# Design review: an antibody Fv against an AbrB/MazE/SpoVT family protein

The target was an AbrB/MazE/SpoVT family DNA-binding domain-containing protein.

Target sequence: MKTKDASTASSGVGLLSVRECLSEYAHEAWSGWMKYMFEKSAMNKDGTVTLPKWAVDRWTRQMNLSYADLPEEEKESDRTEADRMLSIFNR

Starting Fv, numbered sequentially along each chain: VH: QVQLVQSGAEVKKPGASVKVSCKASGYSVIYFEISWVRQAPGQGIEWMGWIKFEDGDTNYAQKVQGRVTMTTDRSTSTAYMDLRSLRSDDTAVYYCARLSGGPFGPGGDYYDKAVWGQGTTVTVSS VL: DVVMTQSPLSLPVTLGQPASISCRSSQSDPLAEQLISVNWFQQRPGQSPRRLIYKASNRDSGVPDRFSGSGSGTDFTLKISRVEAEDVGFYYCMQSLFGLSTFGGGTKVEIK

All structures and binding effects described here came from computation, not measurement.

## The heavy CDR3 loop

Step 1 combined heavy F104L, G105K and D109H, and the predicted verdict was stabilizing for binding. Leu104 gave up phenylalanine's broad packing, lying against target Glu73 and bonding to Gln62 through its backbone. Lys105 reached where glycine could not, packing against target Gln62, Leu70 and Glu74 and forming a salt bridge with Asp78. His109 replaced a nearly idle aspartate and hydrogen-bonded to target Glu81. Added positive charge probably suited this acidic surface, though the pose also shifted. All three substitutions entered the parent, the best design so far.

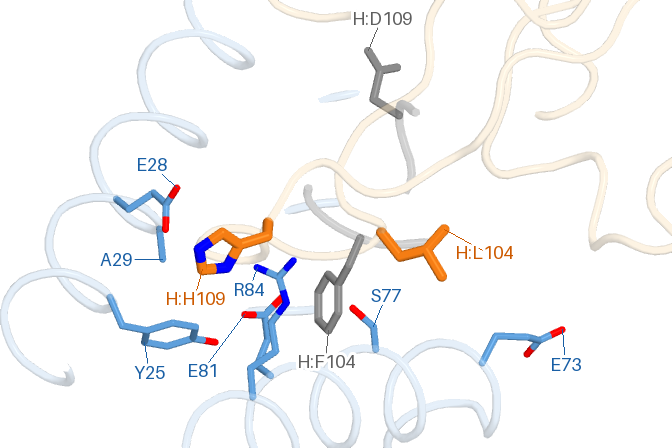
Heavy F104L and D109H near target Tyr25, Glu73 and Glu81, with old side chains gray, new ones orange and target residues blue. The close-ups each come from a single predicted structure, whose polar contacts are dashed; the text goes by what most predictions agree on, which may be fewer bonds.

In step 2, carrying heavy P103Y, the binder formed a far stronger predicted interaction than the parent. Proline had rested against target Trp33 and Tyr36. Tyrosine kept both contacts, added Gly32, and hydrogen-bonded to the backbone of Gly32 and Trp33. A ring tipped with a hydroxyl appeared to suit this helix, and the variant became the parent.

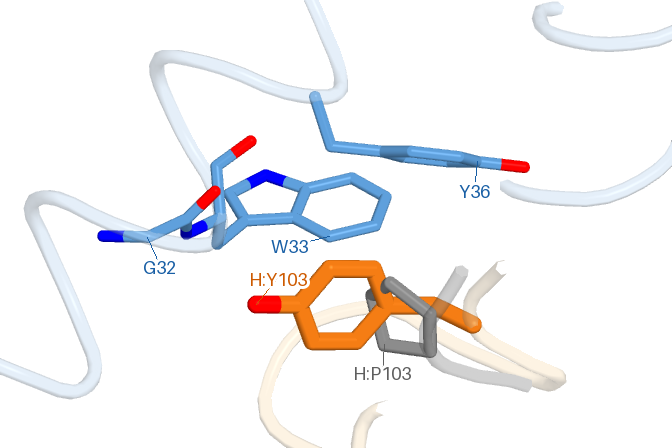
Heavy P103Y beside target Gly32, Trp33 and Tyr36.

## Around target Glu74, Trp54 and Arg58

The computed effect of step 3, heavy Y31V with light D29A, was detrimental. In heavy CDR1, Tyr31 had packed against target Glu73 and Glu74 and hydrogen-bonded to the latter, whereas the shorter valine made no lasting contact. Light position 29 only grazed target Met43 either way, so losing the tyrosine was the likelier cause.

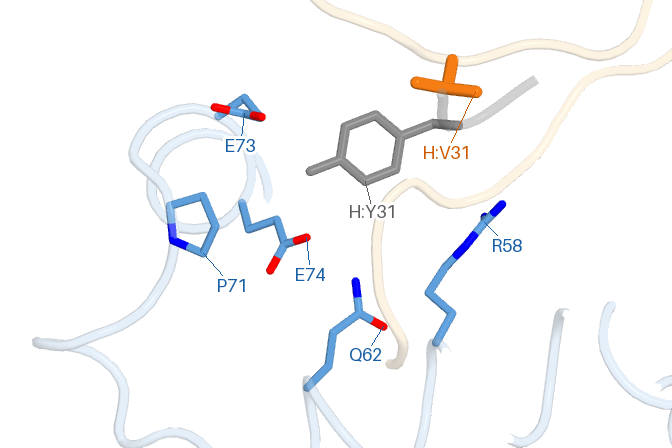
Heavy Y31V with target Arg58, Glu73 and Glu74.

The step 4 variant, heavy D55N with K105R, was expected to bind less tightly than the parent. Position 55, in CDR2, stayed at the fringe of target Trp54. Arg105 preserved the salt bridge to target Asp78 but lost lysine's packing against Gln62. The broader guanidinium group may have fitted less well, and the pair was dropped.

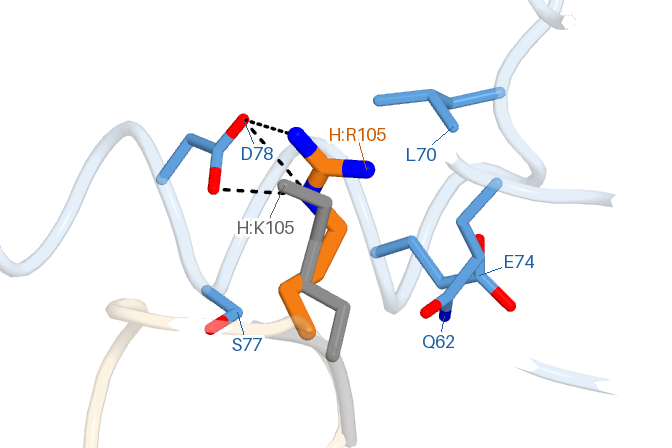
Heavy K105R among target Gln62, Leu70, Glu74 and Asp78.

Step 5 paired heavy K52H with D55N, a change modelled as stabilizing for binding. Lys52 had lain against target Trp54, close to the like charge of Arg58. Histidine kept the packing, added a hydrogen bond to Trp54 and presumably eased the repulsion. Asn55 now packed against Trp54 too and hydrogen-bonded to target Asp57. Neither substitution was tested alone, and both were carried forward.

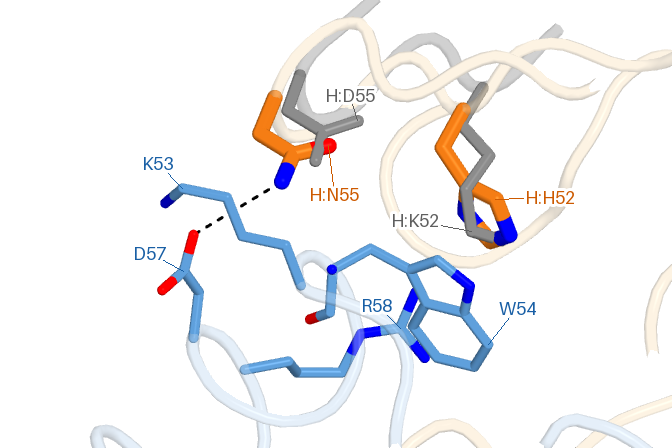
Heavy K52H and D55N near target Trp54, Asp57 and Arg58.

## The target helices facing heavy CDR3, and neighboring contacts

With heavy Y103R in step 6, the binder's predicted interaction was far weaker than the parent's. Arginine still lay against target Trp33 and Tyr36, but lacked tyrosine's hydrogen bonds to the backbone of Gly32 and Trp33. Size alone was apparently insufficient here, and Tyr103 stayed.

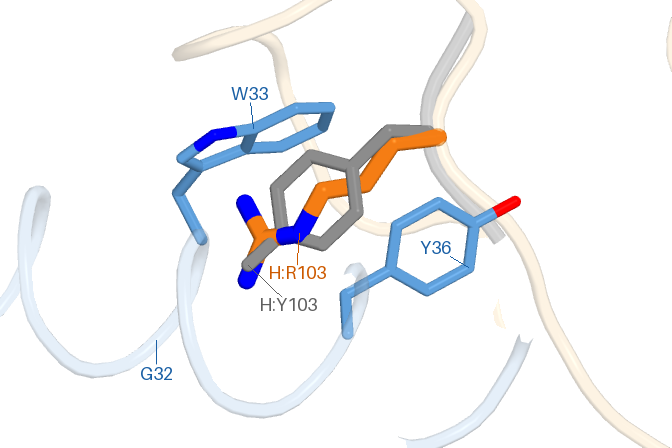
Heavy Y103R beside target Gly32, Trp33 and Tyr36.

In step 7, the modelled effect of heavy H52Q and H109D was detrimental. Gln52 exchanged a hydrogen bond to target Trp54 for one to Arg58. Asp109 gained a salt bridge with target Arg84, but lost histidine's bond to Glu81 and put a negative charge beside it. That repulsion may have outweighed the new pairing, although position 52 could also have contributed.

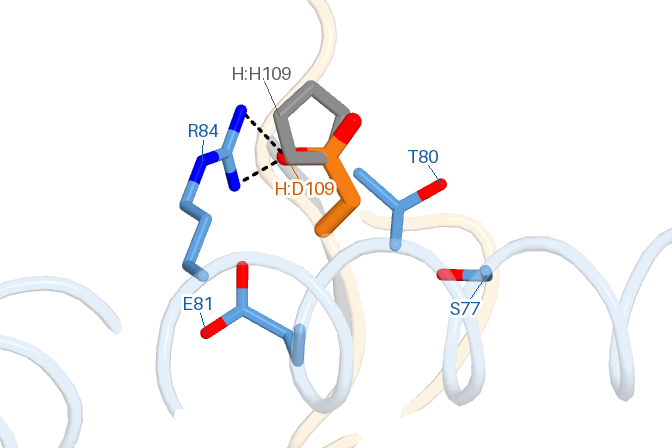
Heavy H109D with target Ser77, Thr80, Glu81 and Arg84.

The step 8 variant, heavy K105S with light L35F and F98L, was predicted to bind much less tightly than the parent. Ser105 retained only target Gln62, forfeiting the Asp78 salt bridge. In light CDR1, Phe35 traded target Lys35 for Met43, while in light CDR3, Leu98 lost a backbone-to-backbone hydrogen bond with target Glu39. The cost could not be assigned to one chain.

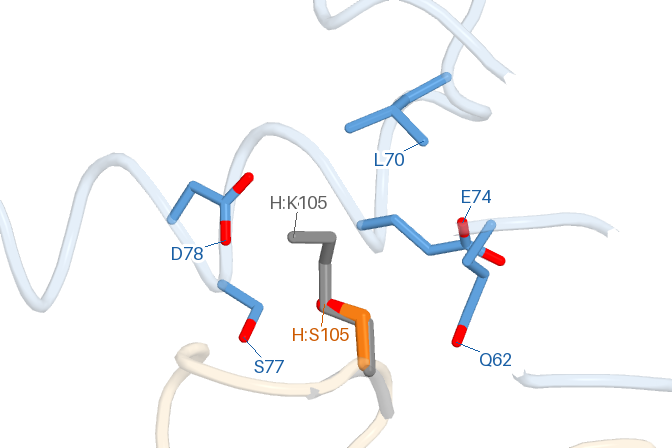
Heavy K105S among target Gln62, Leu70, Glu74 and Asp78.

Step 9 introduced heavy K105R and H109Y, and the computed verdict was strongly destabilizing for binding. Arginine again kept the salt bridge and lost target Gln62. Tyr109 bonded to target Glu81 through its backbone, but lost histidine's side-chain bond there and its contacts with Ser77. The larger ring seemed a poor replacement for imidazole.

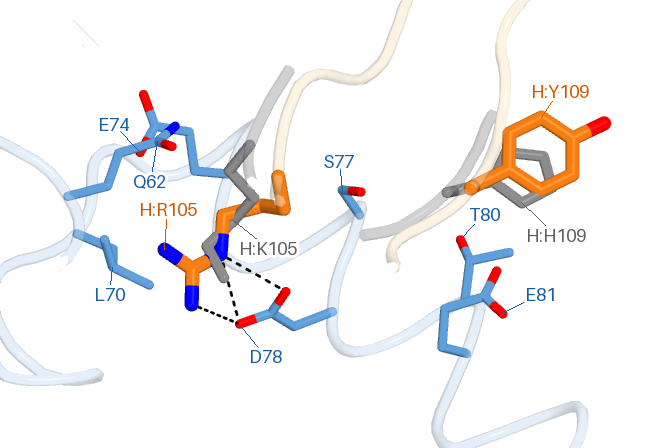
Heavy K105R and H109Y near target Gln62, Ser77, Asp78 and Glu81.

Carrying heavy G102I, Y103F and H109Y in step 10, the binder made a far weaker modelled interaction than the parent. Position 102 only brushed target Tyr36, before and after. Phe103 kept its ring against target Trp33 and Tyr36 but had no hydroxyl for the target backbone, while Tyr109 left target Glu81 for Arg84. Both losses plausibly mattered, and replacing glycine may have strained the loop.

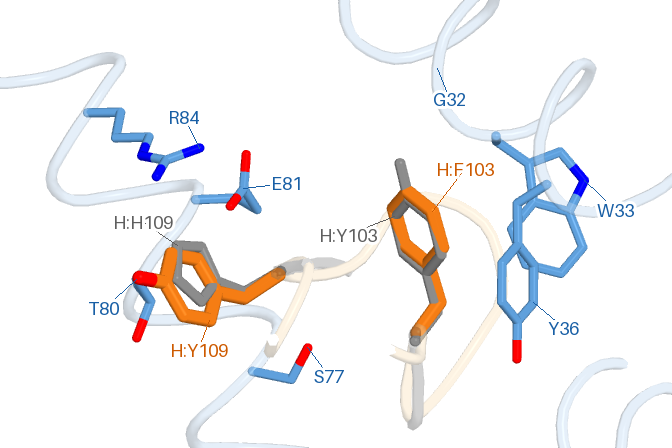
Heavy Y103F and H109Y with target Gly32, Trp33, Glu81 and Arg84.

## Around target Trp54, Met43 and Lys40

The predicted effect of step 11, heavy D57H with light D29G and L35F, was unfavorable. In heavy CDR2, His57 still packed against target Trp54 but lost aspartate's hydrogen bond to its backbone. Light Gly29 lost a faint contact with target Met43, and light Phe35 kept target Phe38 but not Lys35. These small losses may have added up.

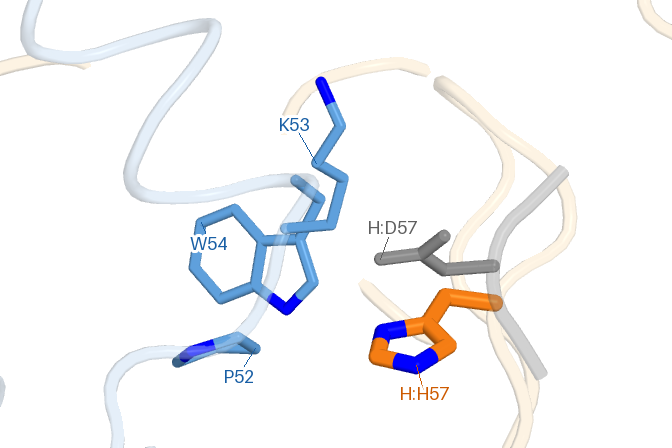
Heavy D57H beside target Pro52, Lys53 and Trp54.

The heavy S100M variant of step 12 was expected to bind about as well as the parent. Serine and methionine alike only skimmed target Lys40, so the longer side chain apparently found nothing useful to pack against. The parent was retained.

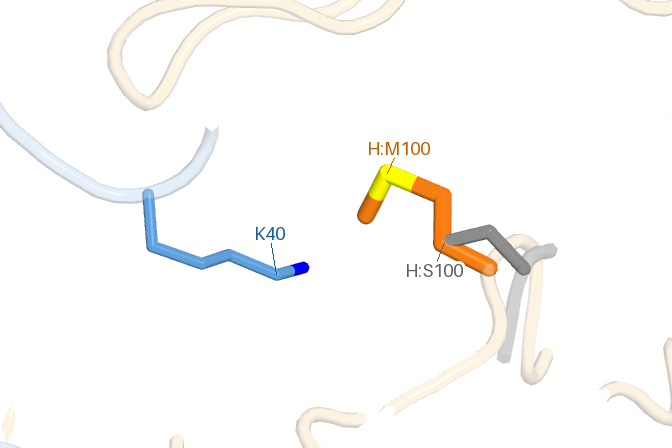
Heavy S100M near target Lys40.

## Heavy CDR3 between target Trp33 and Glu81

Step 13 combined heavy G101P, K105R and Y111I, a change predicted to be strongly destabilizing for binding. Pro101 stayed peripheral, and Arg105 this time kept all of lysine's partners. Ile111 lost tyrosine's packing against target Ser77, and heavy His109 lost its side-chain bond to target Glu81. Those losses, or a loop stiffened by proline, could have been responsible.

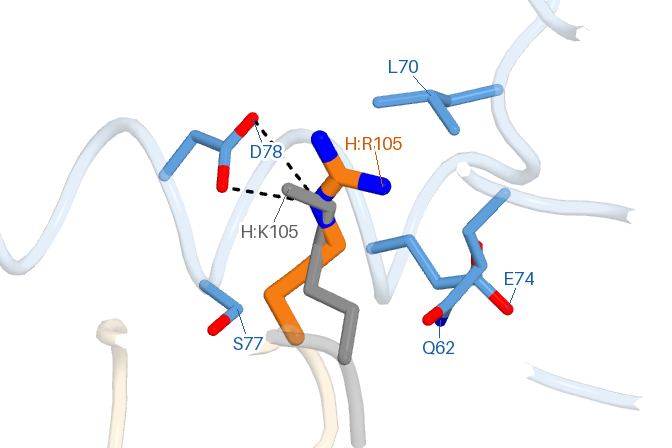
Heavy K105R with target Gln62, Leu70, Glu74 and Asp78.

With heavy P106I in step 14, the binder's computed interaction was weaker than the parent's. Both residues packed against target Trp33 and Trp59, so the contacts did not explain the result. Proline's ring may have helped hold the loop in shape.

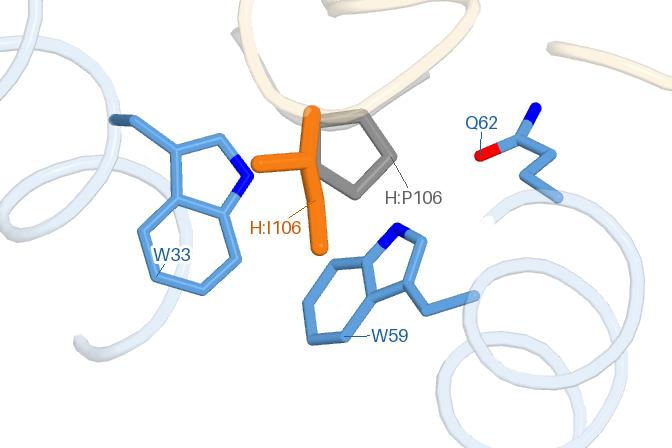
Heavy P106I beside target Trp33, Trp59 and Gln62.

In step 15, the predicted effect of heavy S100D, H109L and Y111A was severely detrimental. Asp100 made no lasting contact, despite target Lys40 nearby. Leu109 kept target Ser77 and Thr80 but had no polar group for Glu81, and Ala111 no longer reached Ser77. A looser hold on this helix was the probable cause.

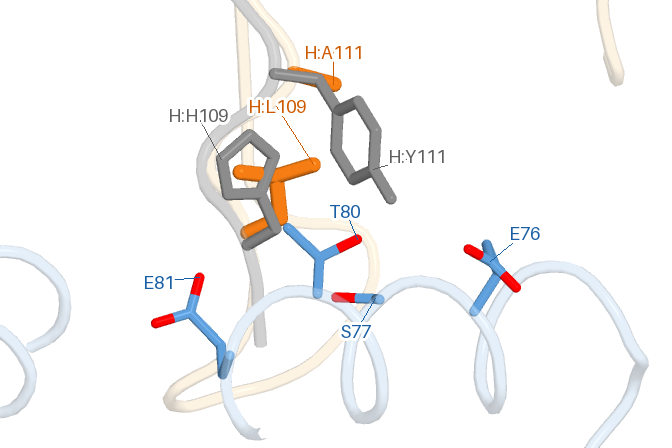
Heavy H109L and Y111A near target Ser77, Thr80 and Glu81.

The heavy K105G variant of step 16 was expected to bind far less tightly than the parent. Glycine surrendered the salt bridge to target Asp78 and the packing against Gln62, Leu70 and Glu74. Heavy Pro106 moved off target Trp33 and Trp59 onto Gln62 and Leu70, suggesting that lysine had also kept its neighbor in place.

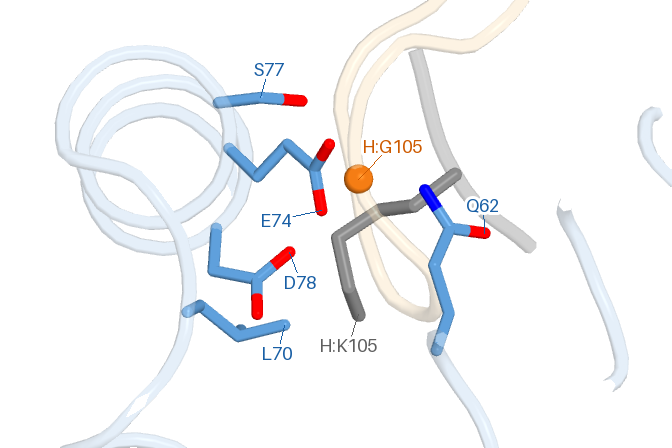
Heavy K105G among target Gln62, Leu70, Glu74 and Asp78.

## The whole interface

The best design came from step 5 and was predicted to bind far better than the start. It carried heavy K52H, D55N, P103Y, F104L, G105K and D109H, with the light chain unchanged.

Final sequence: VH: QVQLVQSGAEVKKPGASVKVSCKASGYSVIYFEISWVRQAPGQGIEWMGWIHFENGDTNYAQKVQGRVTMTTDRSTSTAYMDLRSLRSDDTAVYYCARLSGGYLKPGGHYYDKAVWGQGTTVTVSS VL: DVVMTQSPLSLPVTLGQPASISCRSSQSDPLAEQLISVNWFQQRPGQSPRRLIYKASNRDSGVPDRFSGSGSGTDFTLKISRVEAEDVGFYYCMQSLFGLSTFGGGTKVEIK

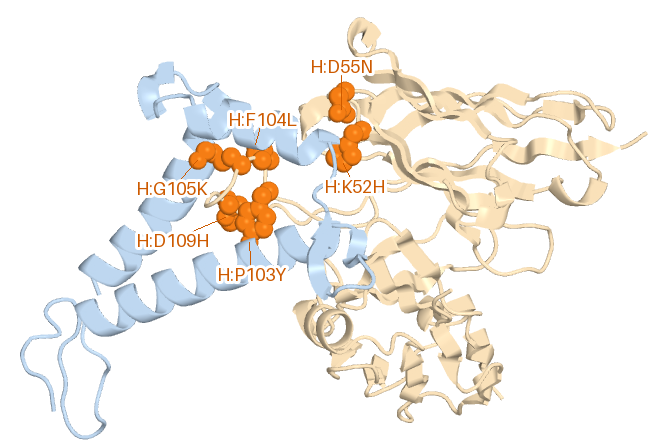
The final complex, with the target pale blue, the binder pale orange and side chains that differ from the start as orange spheres.

The predictions most clearly favored two heavy CDR3 residues, each tested by single substitutions: tyrosine at 103, bonding to the backbone of target Gly32 and Trp33, and lysine at 105, pairing with target Asp78. Proline was also preferred over isoleucine at heavy 106.

Evidence from combined substitutions was less direct. It favored histidine at heavy 109 facing target Glu81, tyrosines at heavy 31 and 111, and the polar heavy His52, Asn55 and Asp57 around target Trp54. Light Leu35 and Phe98 covered target Phe38 and Met43, respectively, but were never varied alone.

The predictions argued against shortening heavy Lys105, removing the hydroxyl of heavy Tyr103, or placing like charges beside target Arg58 or Glu81. Every variant with arginine at heavy 105 also fared worse, though always alongside other substitutions, suggesting that shape mattered there as well as charge.